User: What is the target?

Expert: It is the head-to-tail connector protein from Ruthgordonvirinae, or possibly one domain of it. The site spans a helical face, an adjacent strand and nearby loops, mixing hydrophobic and charged side chains.

User: Here is the target: MNETKTKTRTVEQFEVRSRIMPDPLQVETIDQVKRFAEAAAEFGGVRVRRRVVTVTETEWEAFELDQP

And the starting nanobody: QVQLQESGGGLVQAGGSLRLSCAASGGLSSMVNVAWFRQAPGKAREFAAGINYIYDTSDYEDSVKGRFTISRDNAKNTMYLQMNSLKPEDTAVYYCAAGRLGRFGPVSREETYNYWGKGTQVTVSS

This is the structural model for those sequences.
């Protein structure tokens, strides 16, 4: 079924961390990263990690319920 | 050290408008959450409006939605509450509040905020 039509999109994600926070915060835009960095400046700054998430969707297809 | 000072309160007739200001000495840029709370006579202090600066989101108590607008201006170290279509039940002492990075929490909860102003009276007459 490899000729099925698919749609692919990408989404950037960022993780920001300050030493005064126990957990990092996930944000979606570079502007949000910059706002976090501004807020974190007096606490030793920010550590930033970035990833790209790829979402691929296949077309709808019939599915038959079977026994487990 | 940050100190918050409200201004702009007063007496206004129902249907009128007021703009509250809250000046932050020591800077607003490290404040992730800012909010206005209010306390009507004989009642507990309640959330009215708030901003999360990182996500650039605003939240409002249901009874003020569409009438009140919160904003902040980091360059002026000031936050604002524009209050339109005022009603007698809006009569309260209004407090500004700010939460520094590290005090993450819901914008509507008092525990989110490290710093509080002393309050400004808003009185809405019929």

How do they meet?

Expert: All structures and binding outcomes here are computed, not measured. Numbering is sequential along each chain, with no antibody scheme. The binder's CDR1 lies by target Glu38 and Glu42, CDR2 spans the helix and strand, and CDR3 meets a hydrophobic patch around target Met21 and Phe43. Edits are always to the template, the best binder so far.

User: Is the Ser58 to Thr design a stronger or weaker binder than the start?

Expert: Neither; it is predicted to be about on par. Neither side chain at this CDR2 position makes steady contact with the target, so the template stays.

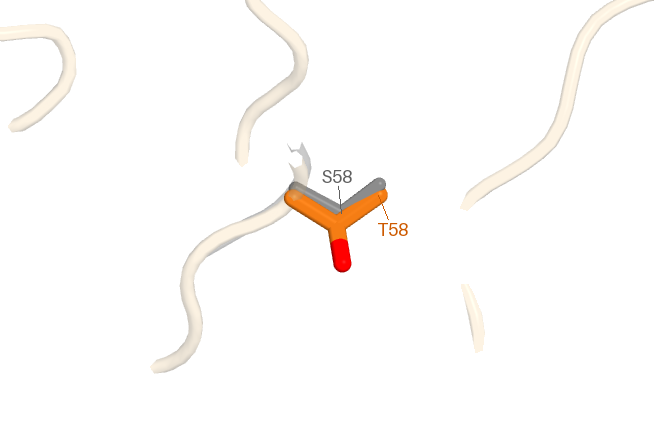
Ser58 to Thr, with the old side chain gray, the new one orange, and no target residue (blue in other close-ups) near enough to draw. Dashes in these pictures mark polar contacts in a single prediction; the text goes by what most predictions agree on, which may be fewer bonds.

User: Do Arg100 to Lys and Gly102 to Glu, in CDR3, weaken the interaction?

Expert: No, the modelled interaction tightens. Lys100 keeps arginine's contact with target Phe43 and adds a salt bridge to Glu42. Gly102 only grazed target Ile20 and Met21, whereas Glu102 rests against Phe43. Elsewhere, binder Ser29 trades packing for a hydrogen bond to target Glu38, binder Tyr53 loses its bond to Glu38, and binder Asp56 stops packing against target Arg35. The new charge pair may help, though neither edit is isolated. Both enter the template.

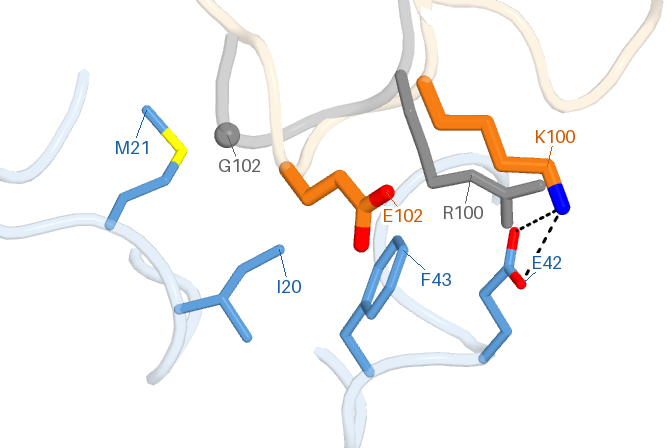
Arg100 to Lys and Gly102 to Glu beside target Ile20, Met21, Glu42 and Phe43.

User: Do Leu101 to Phe and Phe104 to Leu improve complementarity?

Expert: No, predicted binding worsens sharply, and no reliable pose emerges. In the template, Leu101 nestles among target Ile20, Met21, Phe36, Ala39, Ala40 and Phe43, while Phe104 covers Met21 and Leu25. The swap stays hydrophobic, so shape may be the problem.

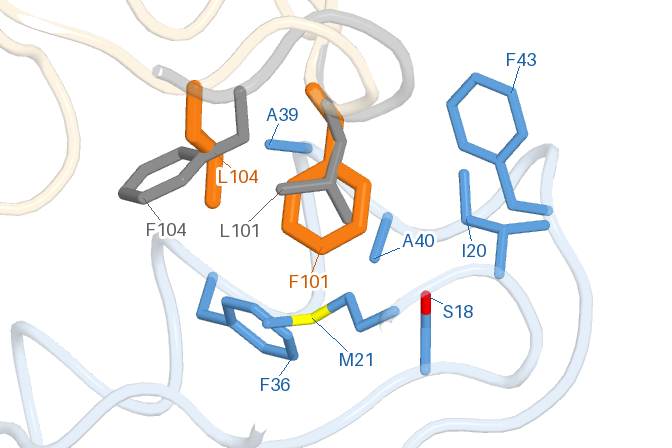
Leu101 to Phe and Phe104 to Leu, with target Met21, Phe36 and Phe43.

User: Comment on whether Ser30 to Ala and Tyr53 to His favor binding.

Expert: They favor it, in the prediction. CDR1 position 30 only brushes the target either way. In CDR2, His53 keeps tyrosine's contact with target Arg35 and adds a backbone hydrogen bond to it. The smaller ring may let the loop settle closer, but credit cannot be divided. Both join the template.

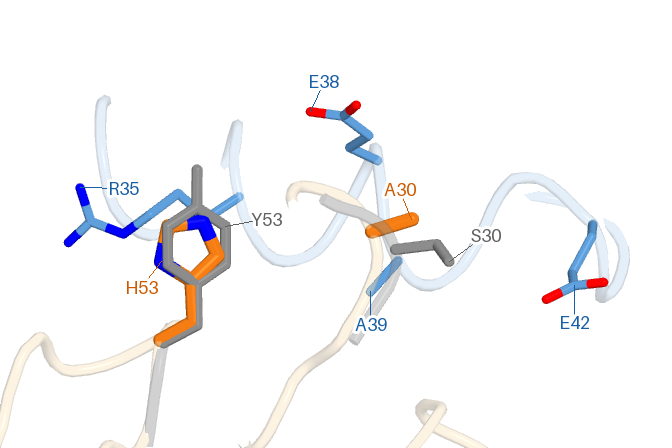
Ser30 to Ala and Tyr53 to His near target Arg35, Glu38, Ala39 and Glu42.

User: Do Ala30 to Leu and Val32 to Leu impair binding?

Expert: Yes, computed binding is impaired. Leu30 now leans on target Glu38, and Leu32, like the valine, only skims Ala39. Binder Leu101 loses its contact with Ala39, so extra CDR1 bulk may disturb the fit of CDR3. The template is unchanged.

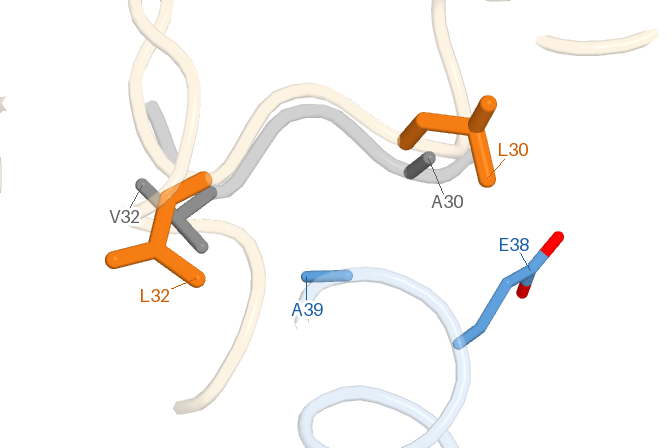
Ala30 to Leu and Val32 to Leu beside target Glu38 and Ala39.

User: I only have budget for improvements. Does Ser29 to Gly with Leu101 to Arg qualify?

Expert: It doesn't; predicted binding plunges, with no dependable pose. Glycine lacks the hydroxyl that can bond to target Glu38, and arginine brings a charge to leucine's hydrophobic pocket. Either could be costly.

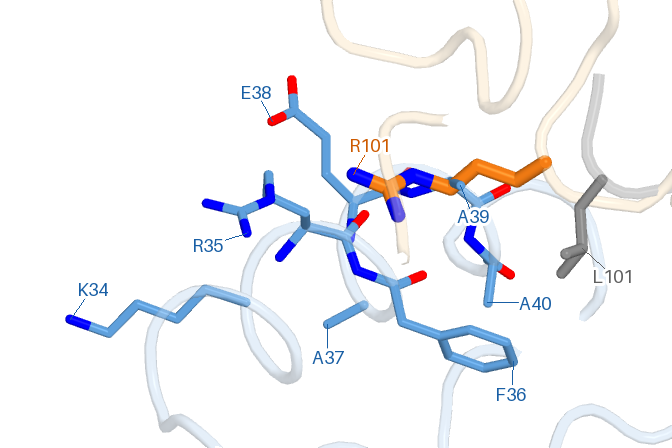
Leu101 to Arg, laid onto the earlier pose, near target Phe36, Ala39 and Ala40.

User: Is a design with Lys100 to Asn and Leu101 to Phe stronger or weaker than the template?

Expert: Much weaker, as modelled. Asn100 still touches target Phe43 but loses the salt bridge to Glu42. Phe101 keeps leucine's partners and also reaches target Ser18, so touching more does not ensure a better fit. The lost charge, the larger ring or both may be responsible.

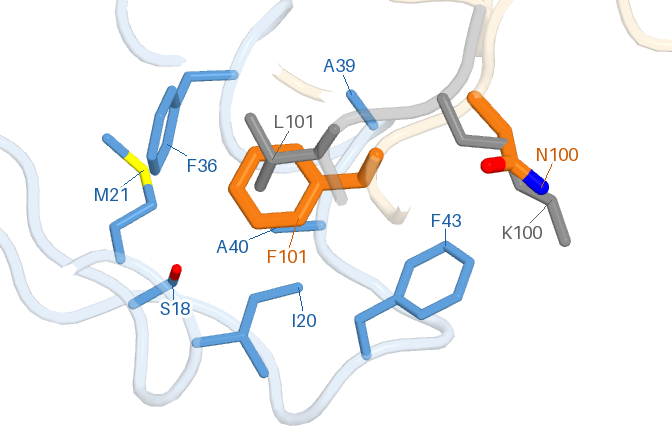
Lys100 to Asn and Leu101 to Phe, with target Ser18, Met21, Phe36 and Phe43.

User: Do Tyr55 to Val and Lys100 to Glu weaken the interaction?

Expert: Yes, greatly in the prediction, which gives no trustworthy pose. In CDR2, Tyr55 lies against target Val27 and hydrogen-bonds to the Gln26 backbone. Valine is short and has no hydroxyl, while Glu100 would face the like charge of target Glu42.

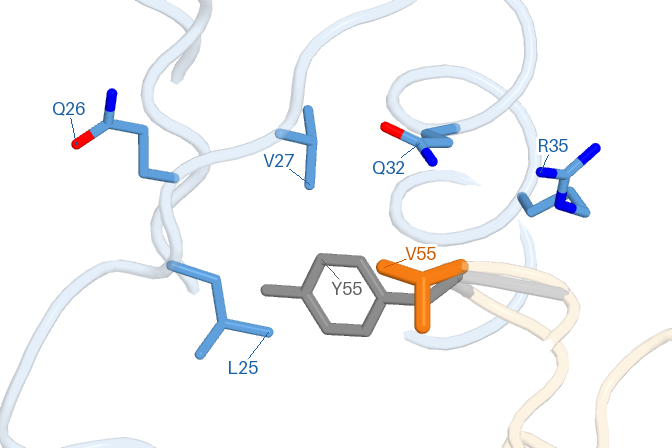
Tyr55 to Val, laid onto the earlier pose, near target Leu25, Gln26 and Val27.

User: Does Phe104 to Tyr improve complementarity?

Expert: Yes, predicted binding improves. Both rings cover target Met21 and Leu25, so the contacts do not explain the gain from the added hydroxyl. Tyr104 goes into the template.

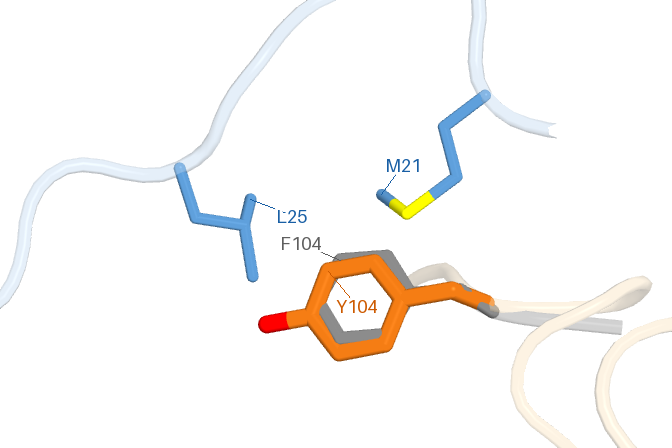
Phe104 to Tyr against target Met21 and Leu25.

User: Do Ile54 to Pro and Leu101 to Met favor or disfavor binding?

Expert: They are predicted to disfavor it strongly, and the pose is uncertain. Ile54 in CDR2 touches target Arg35 and Phe36 and makes a backbone hydrogen bond to Arg35. Proline could distort that backbone, and flexible methionine may fill the pocket less snugly than leucine.

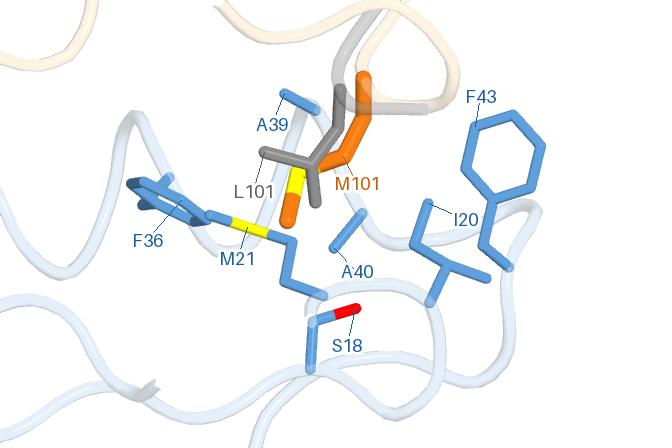
Leu101 to Met among target Ile20, Met21, Phe36 and Phe43.

User: Do Ala30 to Pro and Leu101 to Arg impair binding?

Expert: Yes, severely in the model, which cannot place the binder reliably. Ala30 has little contact to lose, although proline could reshape CDR1. Arginine in the hydrophobic pocket is again a suspect.

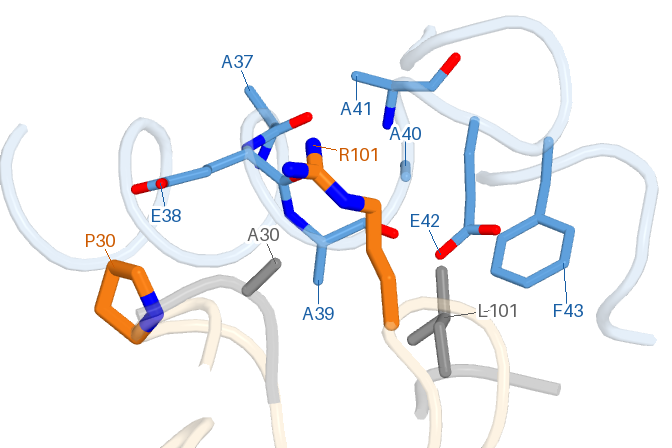
Ala30 to Pro and Leu101 to Arg, laid onto the earlier pose, near target Glu38, Ala39 and Phe43.

User: Does Ala30 to Ser with Tyr104 to Leu earn a place in my budget?

Expert: It doesn't; expected binding falls steeply. Ser30 picks up contact with target Glu38, while Leu104 keeps Leu25 but loses Met21. Leucine may be too small to span both.

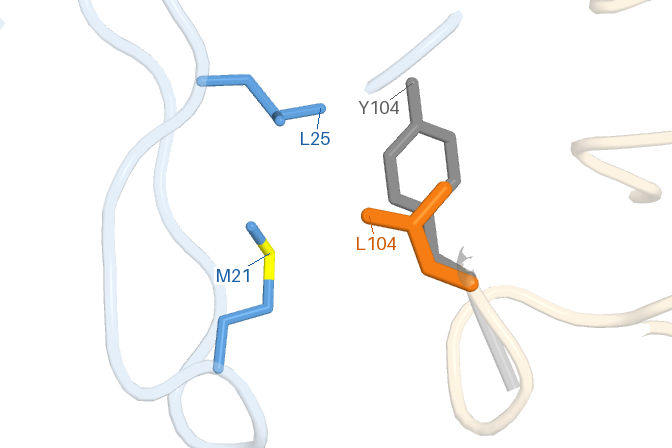
Tyr104 to Leu beside target Met21 and Leu25.

User: Do Tyr55 to Ala and Asp56 to Gln make a stronger or weaker binder?

Expert: A far weaker one is predicted, in a shifted pose. Ala55 leaves the target strand for Phe43. Asp56 only grazed target Arg35, whereas Gln56 lands on Ile20, Met21 and Pro22. Binder His53 also loses its backbone bond to Arg35. Removing the tyrosine may unmoor CDR2.

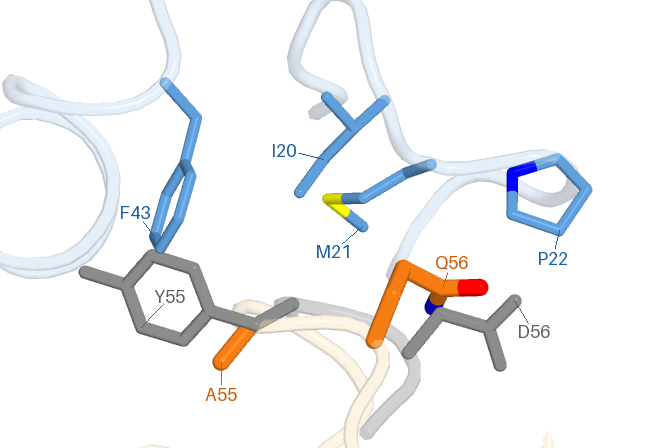
Tyr55 to Ala and Asp56 to Gln, with the old binder laid onto the new pose, near target Ile20, Met21, Pro22 and Phe43.

User: Do Glu102 to Gly and Tyr104 to Leu weaken the interaction?

Expert: Yes, the computed interaction is much weaker. Gly102 gives up target Phe43 and merely brushes Ile20. Leu104 now keeps Met21 but loses Leu25, again covering only part of what the ring did.

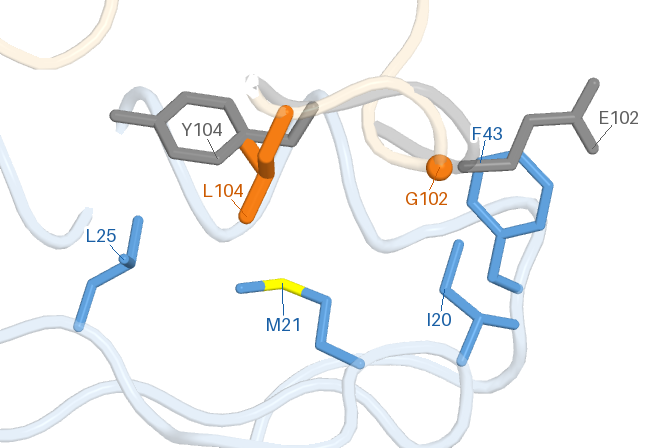
Glu102 to Gly and Tyr104 to Leu near target Ile20, Met21, Leu25 and Phe43.

User: Do Lys100 to Tyr and Leu101 to Arg improve complementarity?

Expert: No, modelled binding is far worse, without a credible pose. Tyrosine cannot form lysine's salt bridge to target Glu42, and arginine probably suits the neighboring hydrophobic pocket poorly.

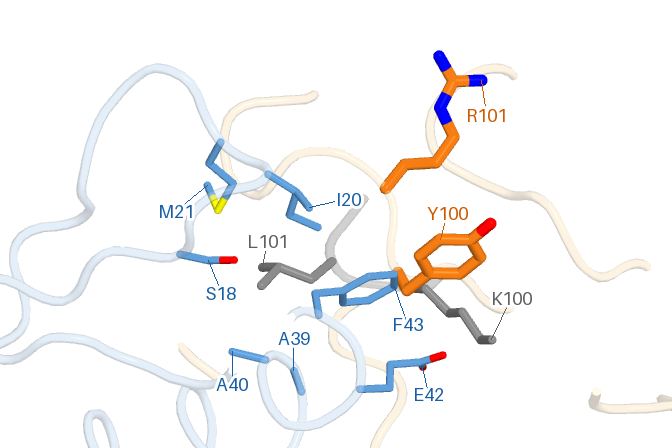
Lys100 to Tyr and Leu101 to Arg, laid onto the earlier pose, near target Met21, Glu42 and Phe43.

User: Comment on how Tyr55 to Thr affects binding.

Expert: It is predicted to disfavor binding. Thr55 makes a backbone hydrogen bond to target Gln32 but loses Gln26 and Val27. Binder Ile54 also loses its bond to target Arg35, and binder Lys100 its packing against Glu42. A hydroxyl apparently cannot replace tyrosine without the ring's reach, so the template stays.

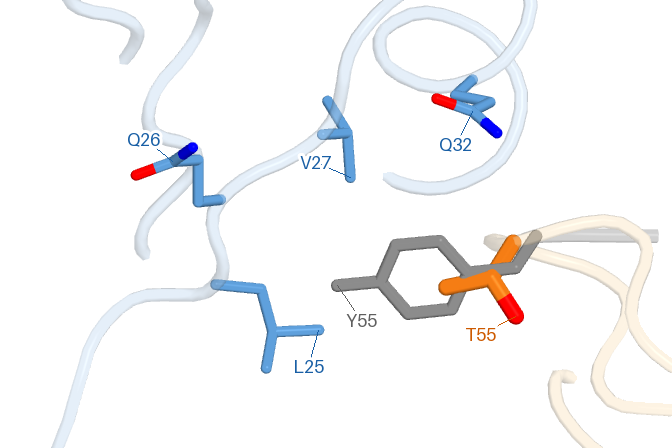
Tyr55 to Thr near target Leu25, Gln26, Val27 and Gln32.

User: Which design is best overall?

Expert: The one carrying Ser30 to Ala, Tyr53 to His, Arg100 to Lys, Gly102 to Glu and Phe104 to Tyr. It is predicted to bind far better than the start, with moderate confidence in its interface.

Its sequence is: QVQLQESGGGLVQAGGSLRLSCAASGGLSAMVNVAWFRQAPGKAREFAAGINHIYDTSDYEDSVKGRFTISRDNAKNTMYLQMNSLKPEDTAVYYCAAGKLERYGPVSREETYNYWGKGTQVTVSS

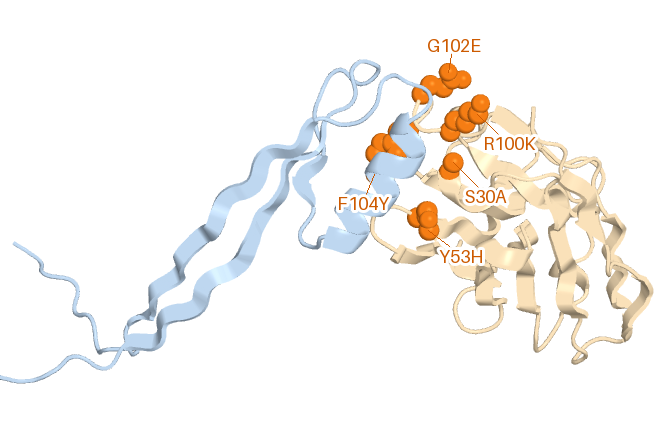
The final complex, with the target pale blue, the binder pale orange and the changed side chains as orange spheres.

User: What does this target want from a binder?

Expert: The predictions favor Leu101 in the hydrophobic pocket, flanked by Lys100 pairing with target Glu42 and Glu102 against Phe43. Position 104 suits an aromatic ring, preferably tyrosine, across target Met21 and Leu25. In CDR2, they favor Tyr55 reaching the target strand, with His53 and Ile54 bonding through their backbones to Arg35. In CDR1, Ser29 bonds to target Glu38, and small residues seem to suit positions 30 and 32.

Designs fare worse in the predictions when they shorten Tyr55, put leucine at 104, remove the positive charge at 100, add CDR1 bulk or proline, or replace Leu101 with Arg, Phe or Met. Only the Tyr55 warning rests on a lone edit; the others are inferred from pairs.